# A nanobody against an ASCH domain

A tryptophan sat among the many glutamates of this site on an ASCH domain-containing protein from Actinomycetota, met by the nanobody's CDR3 loop. All structures and binding outcomes here were computed from modelled interfaces, and none was measured.

Target: MLELGLPGSHRARLNALVMAQQKTATAGLWDEYLEEGELVEEVGEHLYLVNDLGEPIGEIEVTRVDIRKFKDVDLEFALAEGESFEDIEHWRKEHRAFWSANAEPEMQSAGHEGWRITNESLVVCVWFRLVKRNS

Starting nanobody: EVQLVESGGGLVQPGGSLRLSCTTSTSISRFDLTGWYRQAPGKQRELVASISKSGTTKYADSMKGRFTISRDNARNTVFLEMNNLTTEDTAVYYCNALRLLDPDSARGYWGQGTQVTVSS

Folding the sequences together gives this model.
């Protein structure tokens, strides 16, 4: 499943961007994949896009997966996220703030003392396309 | 792999009480939102209650005052206390947990559900 944002107006907006084919990518933090024991998405993998109730509203296919250093994430990816990032520095500012507030405390409490988001941190860049709309 | 396991469902008479538990295989403090949903036969799934990482709770209007959601981080468990049950509360109850991966994406997990049946 692909669940975007938190339930409510934020998820509805992000889902609308995917359904309009304006959002074709999403990001995650490699170290969190490892900590949670989750596999990175694979090219050709299908994921259900879901509403607030966890019900499928559409289907996406993973088309590309890149693992890049935070400093190496480029504008093409930032634009594909569909969130109106105007430049790569805006994308970096938003994601550094997010991961500093959310990932750092959780990684440290999980036993990774001193873990911090840095320019060398690995970002999982997942590209996808909409392949089915549930009517 | 993160797993959610519900327990505490069963058969209860009208006016009775039940406590549902949902135990996560990882630290529950990692989830930005956890909660309970239910689906009765022939109806759409609906939110019952949710609790955020900060402890903020939300209840569907019909559950206010009868149901209480709580979280025990030490046990990696979210609870639903259900009081004054009626036959309209008969449903499969599902636990959900959601973790934000970046500002606009999340990874969600659902339990298999636990049956609650309110019948005289």
């Amino acid at each position: 499943m692909l669940e975007l944002g938190l339930p409510g107006s934020h998820r509805a907006r992000l889902n609308a961007l995917v359904m309009a084919q304006q959002k074709t990518a999403t990001a995650g933090l490699w170290d969190e994949y490892l900590e949670e024991g989750e596999l990175v998405e694979e090219v050709g993998e299908h994921l259900y896009l879901v509403n607030d109730l966890g019900e499928p509203i559409g289907e996406i296919e993973v088309t590309r997966v890149d693992i890049r250093k935070f400093k190496d994430v480029d504008l093409e990816f930032a634009l594909a996220e569909g969130e109106s990032f105007e430049d790569i520095e805006h994308w970096r500012k938003e994601h550094r703030a997010f991961w500093s507030a959310n990932a750092e405390p959780e990684m440290q409490s999980a036993g990774h003392e001193g873990w911090r988001i840095t320019n060398e941190s690995l970002v999982v860049c997942v590209w996808f396309r909409l392949v089915k709309r549930n009517s | 792999e993160v797993q959610l396991v519900e327990s505490g469902g069963g058969l209860v008479q009208p006016g009775g009480s039940l406590r549902l538990s949902c135990t996560t295989s990882t630290s529950i403090s990692r989830f930005d939102l956890t909660g309970w949903y239910r689906q009765a036969p022939g109806k759409q799934r609906e939110l019952v209650a949710s609790i955020s990482k900060s402890g903020t709770t939300k209840y569907a209007d019909s559950m206010k005052g009868r149901f209480t959601i709580s979280r025990d981080n030490a046990r990696n468990t979210v609870f639903l206390e259900m009081n004054n049950l009626t036959t309209e509360d008969t449903a499969v109850y599902y636990c959900n947990a959601l973790r934000l991966l970046d500002p606009d994406s999340a990874r969600g997990y659902w339990g298999q559900g636990t049956q609650v049946t309110v019948s005289s």

Numbering runs sequentially along each chain, not by an antibody scheme. Every change was made in the nanobody's working design, the best so far.

## Isoleucine in place of Pro103

This CDR3 proline rested against the target's His95 and Phe98. The change brought a predicted affinity gain and was kept. Isoleucine held both contacts and reached the target's Glu94, suggesting that a longer nonpolar side chain filled the space better.

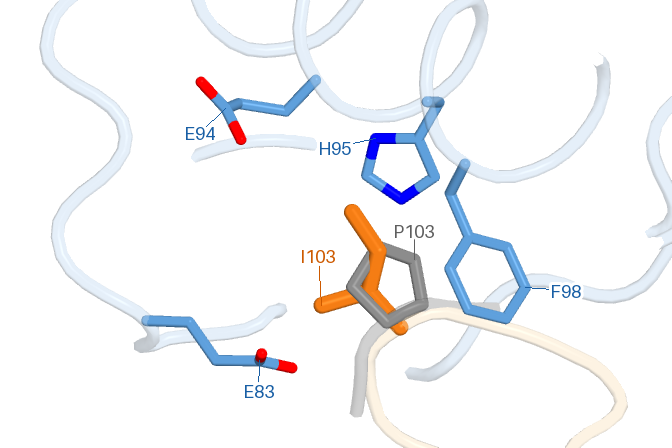
Isoleucine (orange) in place of Pro103 (gray), with the target's Glu94, His95 and Phe98 (blue). Throughout, dashed lines are the polar contacts of just the one model drawn; the text counts only contacts that most of the models share.

## Histidine in place of Arg30

In CDR1, Arg30 formed salt bridges with the target's Glu36 and Glu106. The mutant was predicted to hold on more loosely than the working design. It had no reliable pose, but histidine, shorter and mostly uncharged, probably could not sustain those bridges.

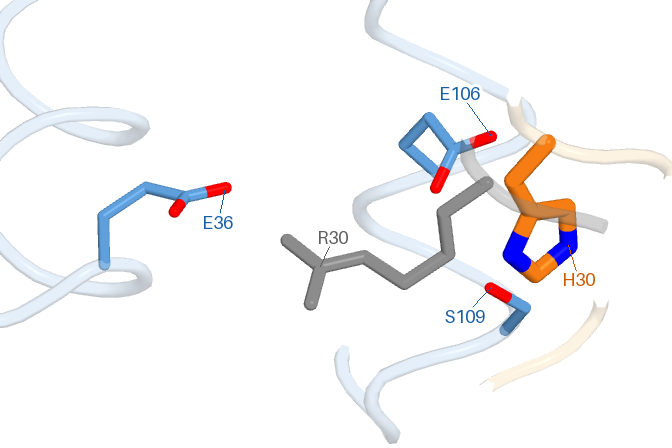
Histidine in place of Arg30, with the target's Glu36 and Glu106.

## Methionines in place of Leu98, Asp102 and Ile103

In CDR3, Leu98 grazed the target around Pro7, Asp102 lay against its Ala27 and Trp99, and Ile103 against its Glu94, His95 and Phe98. Predicted association was strongly disfavored. No dependable pose emerged, and no single methionine could be blamed.

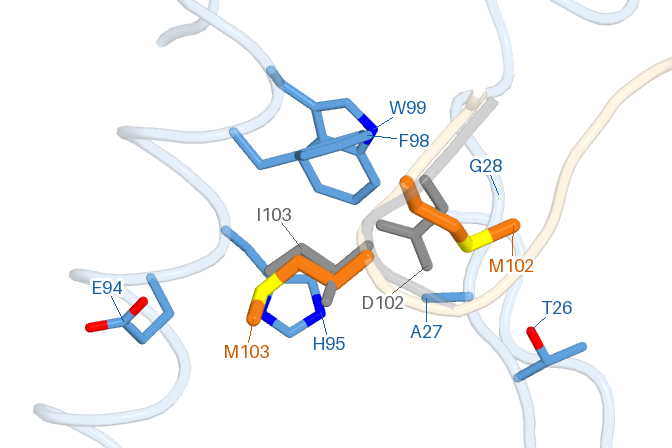
Methionines in place of Asp102 and Ile103, with the target's Ala27, His95, Phe98 and Trp99.

## Aspartate in place of Ala106

Ala106 of CDR3 hydrogen-bonded backbone to backbone with the target's Glu3. With aspartate, computed binding was much worse. The pose was uncertain, though a negative charge beside that glutamate may have been repelled.

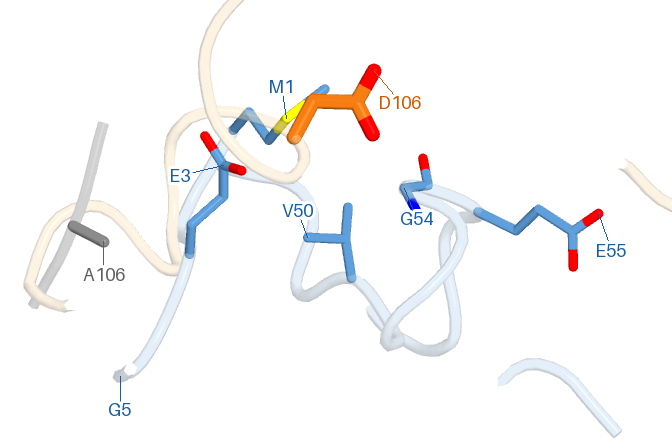
Aspartate in place of Ala106, overlaid on the earlier pose, with the target's Glu3 and Gly5.

## Serine in place of Gly108

The backbone of this CDR3 glycine hydrogen-bonded to the target's Glu3. The prediction was a large affinity gain, and serine was carried forward. Its small hydroxyl side chain added a bond to Glu3 while the backbone bond survived, which likely explained the gain.

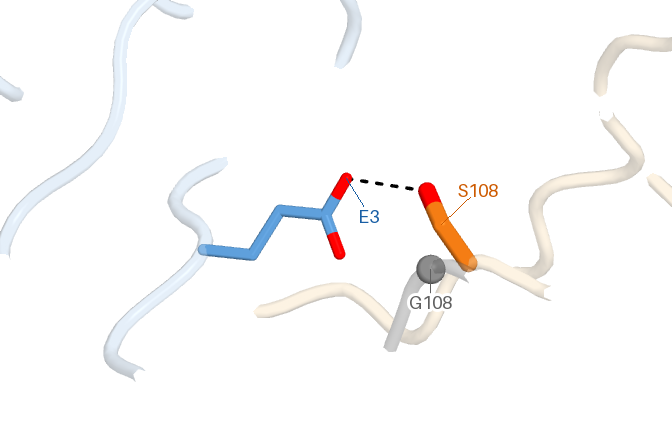
Serine in place of Gly108, with the target's Glu3.

## Lysine, tyrosine and asparagine in place of Arg30, Leu101 and Ser105

Arg30 bridged the target's Glu36 and Glu106. In CDR3, Leu101's backbone bonded to the target's Trp99, and Ser105 brushed its Thr26 and Ala27. The mutant was expected to hold about as tightly as the working design, which stayed. Lysine lost the Glu106 bridge, tyrosine gained packing on the target's Glu32 and Glu36, and asparagine made little contact. The effects may have cancelled.

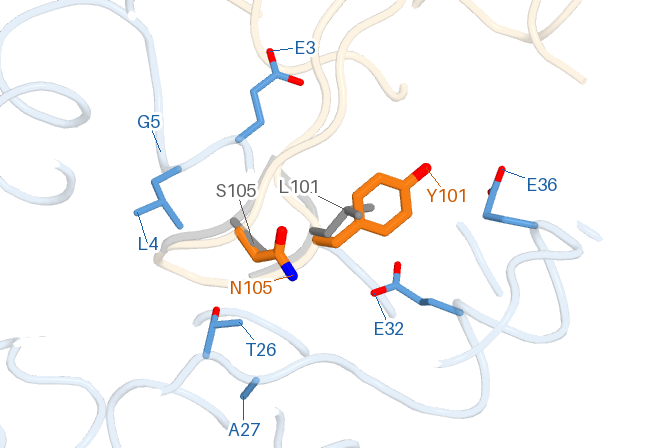
Tyrosine and asparagine in place of Leu101 and Ser105, with the target's Thr26, Ala27, Glu32 and Glu36.

## Asparagine in place of Asp32

Asp32 of CDR1 only skimmed the target's Leu6 and Asn102. Modelled association was on par with the working design, so aspartate remained. Asparagine sat just as lightly, suggesting that the charge mattered little.

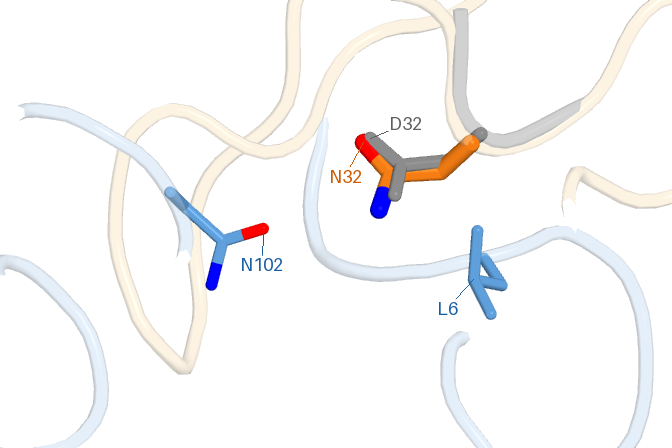
Asparagine in place of Asp32, with the target's Leu6 and Asn102.

## Glutamine in place of Ile103

Ile103 lay against the target's Glu94, His95 and Phe98, its backbone bonded to His10. Under glutamine, predicted binding was worse. The amide hydrogen-bonded to Glu94, but packing on His95 disappeared. Polar bonds apparently did not repay the lost nonpolar fit.

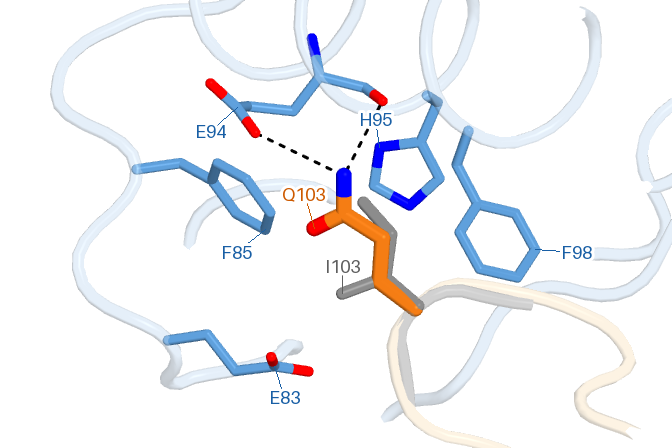
Glutamine in place of Ile103, with the target's Glu94, His95 and Phe98.

## Serine, threonine and glycine in place of Leu98, Asp102 and Ser105

Leu98 touched the target's Pro7, Asp102 lay on its Ala27 and Trp99 near the like-charged Glu81, and Ser105 made only glancing contact. Affinity was predicted to rise, and all three changes entered the working design. Serine still met Pro7, and glycine hardly touched the target. Threonine bonded to Ala27's backbone and packed on the target's Gly28 and Trp99. Relief of repulsion from Glu81 may have helped, but no change was tested alone.

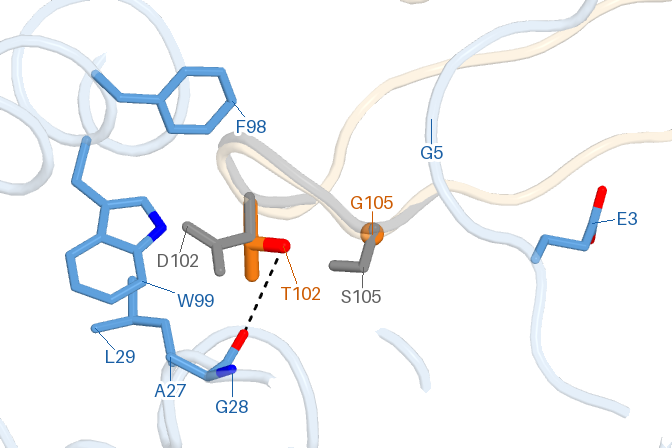
Threonine and glycine in place of Asp102 and Ser105, with the target's Gly5, Ala27, Gly28 and Trp99.

## Asparagine in place of Asp32, revisited

Asp32 now rested on the target's Leu6. The mutant's predicted grip matched the working design's, and it was set aside. Asparagine made the same contact, presumably because its shape is similar.

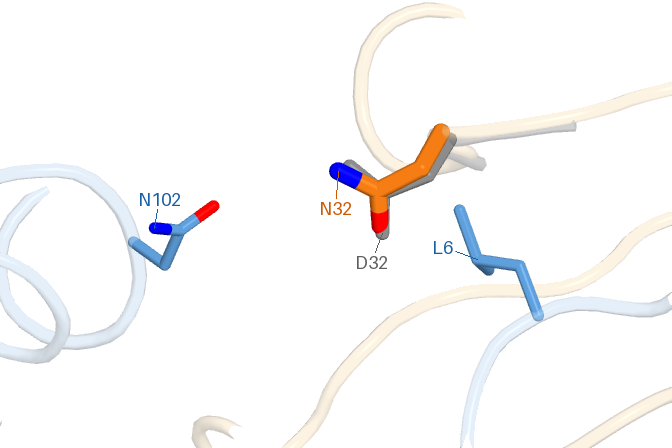
Asparagine in place of Asp32, with the target's Leu6 and Asn102.

## Glycine in place of Ser98

Ser98 leaned on the target's Pro7. Computed association was level with the working design, which kept serine. Glycine lost that contact and only grazed the target's Leu6, so this side chain seemed to contribute little.

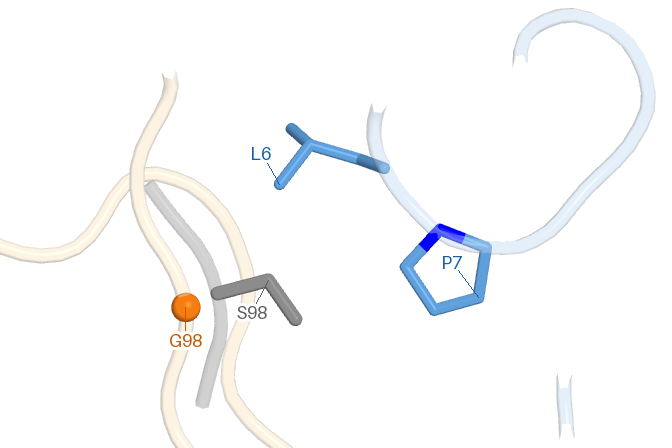
Glycine in place of Ser98, with the target's Leu6 and Pro7.

## Tyrosine, isoleucine and glutamate in place of Asp104, Ala106 and Tyr109

In CDR3, Asp104 formed a salt bridge with the target's Lys23 and hydrogen bonds with its Gly5 and Thr26. Ala106 met the target's Glu3 and Gly5, while Tyr109 brushed its Glu36. Predicted binding was far worse. No trustworthy pose resulted. The lost bridge, added bulk or new negative charge could each have contributed.

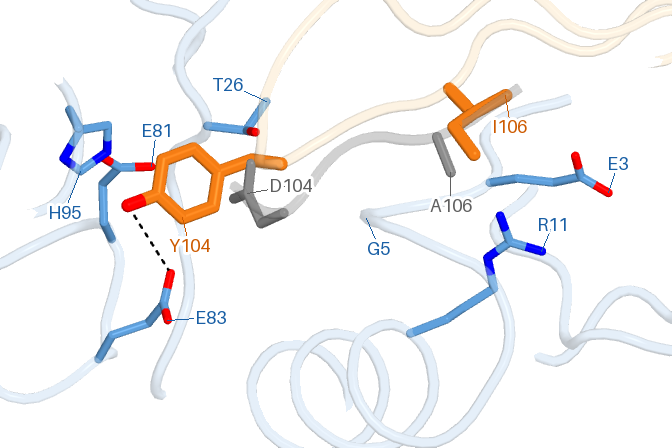
Tyrosine and isoleucine in place of Asp104 and Ala106, with the target's Glu3, Gly5 and Thr26.

## Arginine, phenylalanine and arginine in place of Leu101, Ile103 and Ala106

Leu101 contacted the target's Glu32 and Trp99, Ile103 its Glu94, His95 and Phe98, and Ala106 its Glu3 and Gly5. A large affinity loss was predicted. Arg101 bridged the target's Glu38 and Glu41, Phe103 packed more widely, and Arg106 kept only the backbone bond to Glu3. The pose shifted, however, and the binder's Arg30 lost the target's Glu106. Together, the larger side chains may have displaced the loop.

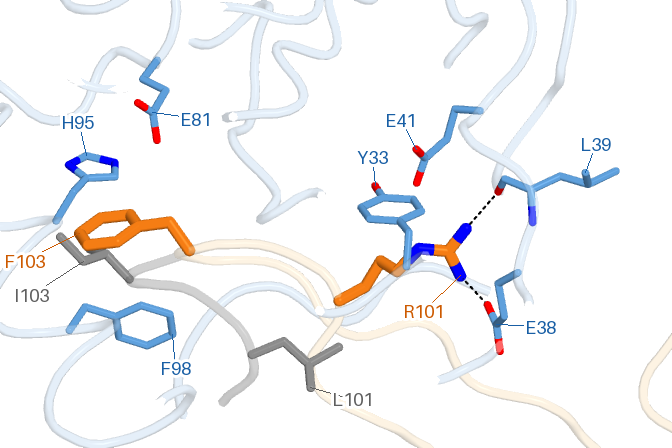
Arginine and phenylalanine in place of Leu101 and Ile103, with the target's Glu38, Glu41, His95 and Phe98.

## Tyrosine in place of Ser108

Ser108 bonded to the target's Glu3 through backbone and side chain. The mutant was expected to hold far more loosely than the working design. Tyrosine packed on the target's Glu3, Pro7 and Arg11 and bonded to Arg11, but the Glu3 hydrogen bonds vanished. The ring was probably too large to preserve them.

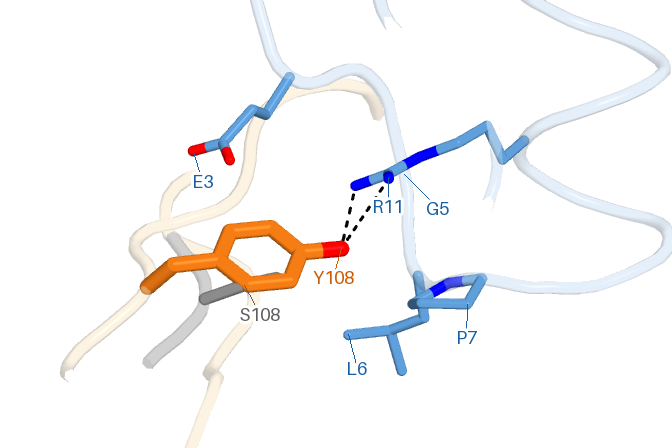
Tyrosine in place of Ser108, with the target's Glu3, Pro7 and Arg11.

## Glycine, tyrosine and phenylalanine in place of Arg30, Arg99 and Gly105

Arg30 and CDR3's Arg99 both bridged the target's Glu36 and Glu106, with Arg99 also reaching its Glu32. Gly105 scarcely made contact. Modelled association was heavily disfavored. In a shifted pose, Gly30 had no stable contact, Tyr99 bonded to the target's Glu38, and Phe105 packed on its Leu47, Ile60 and Phe128. That packing apparently could not replace the salt bridges, though the changes were not separated.

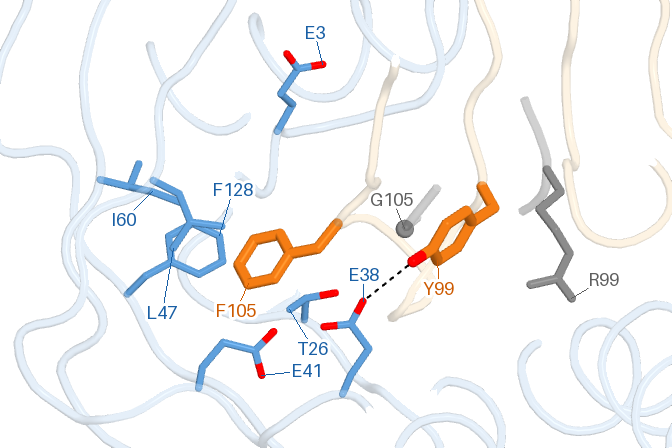
Tyrosine and phenylalanine in place of Arg99 and Gly105, with the target's Glu38, Leu47, Ile60 and Phe128.

## The final design

The best design carried Ser98, Thr102, Ile103, Gly105 and Ser108. It was predicted to bind far better than the starting nanobody, with a confidently modelled interface.

Final nanobody: EVQLVESGGGLVQPGGSLRLSCTTSTSISRFDLTGWYRQAPGKQRELVASISKSGTTKYADSMKGRFTISRDNARNTVFLEMNNLTTEDTAVYYCNASRLLTIDGARSYWGQGTQVTVSS

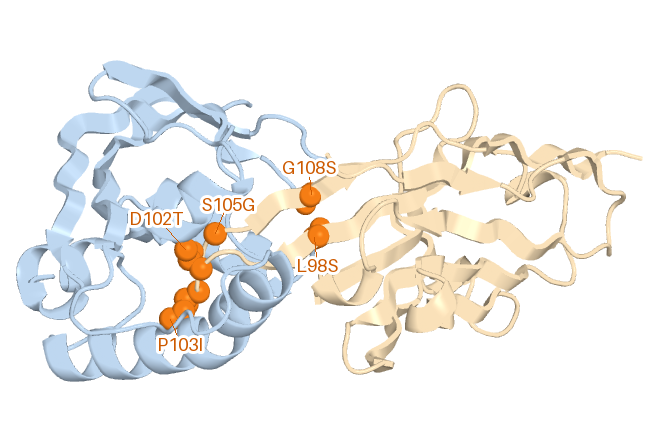
The final complex, with the target pale blue, the nanobody pale orange and the changed side chains as orange spheres.

## What this target wants

The predictions favored a branched nonpolar side chain at binder position 103, against the target's His95 and Phe98, and a small hydrogen-bond donor at 108, facing its Glu3. They favored keeping positive charge at 30 and probably 99, opposite the target's acidic patch around Glu36. With support only from combined changes, they also favored threonine at 102 beside the target's Trp99, aspartate at 104 by its Lys23, and glycine at 105.

Binder positions 32 and 98 tolerated modest changes. The predictions argued against histidine at 30, glutamine at 103, negative charge at 106, a bulky ring at 108, and enlarging several CDR3 side chains at once.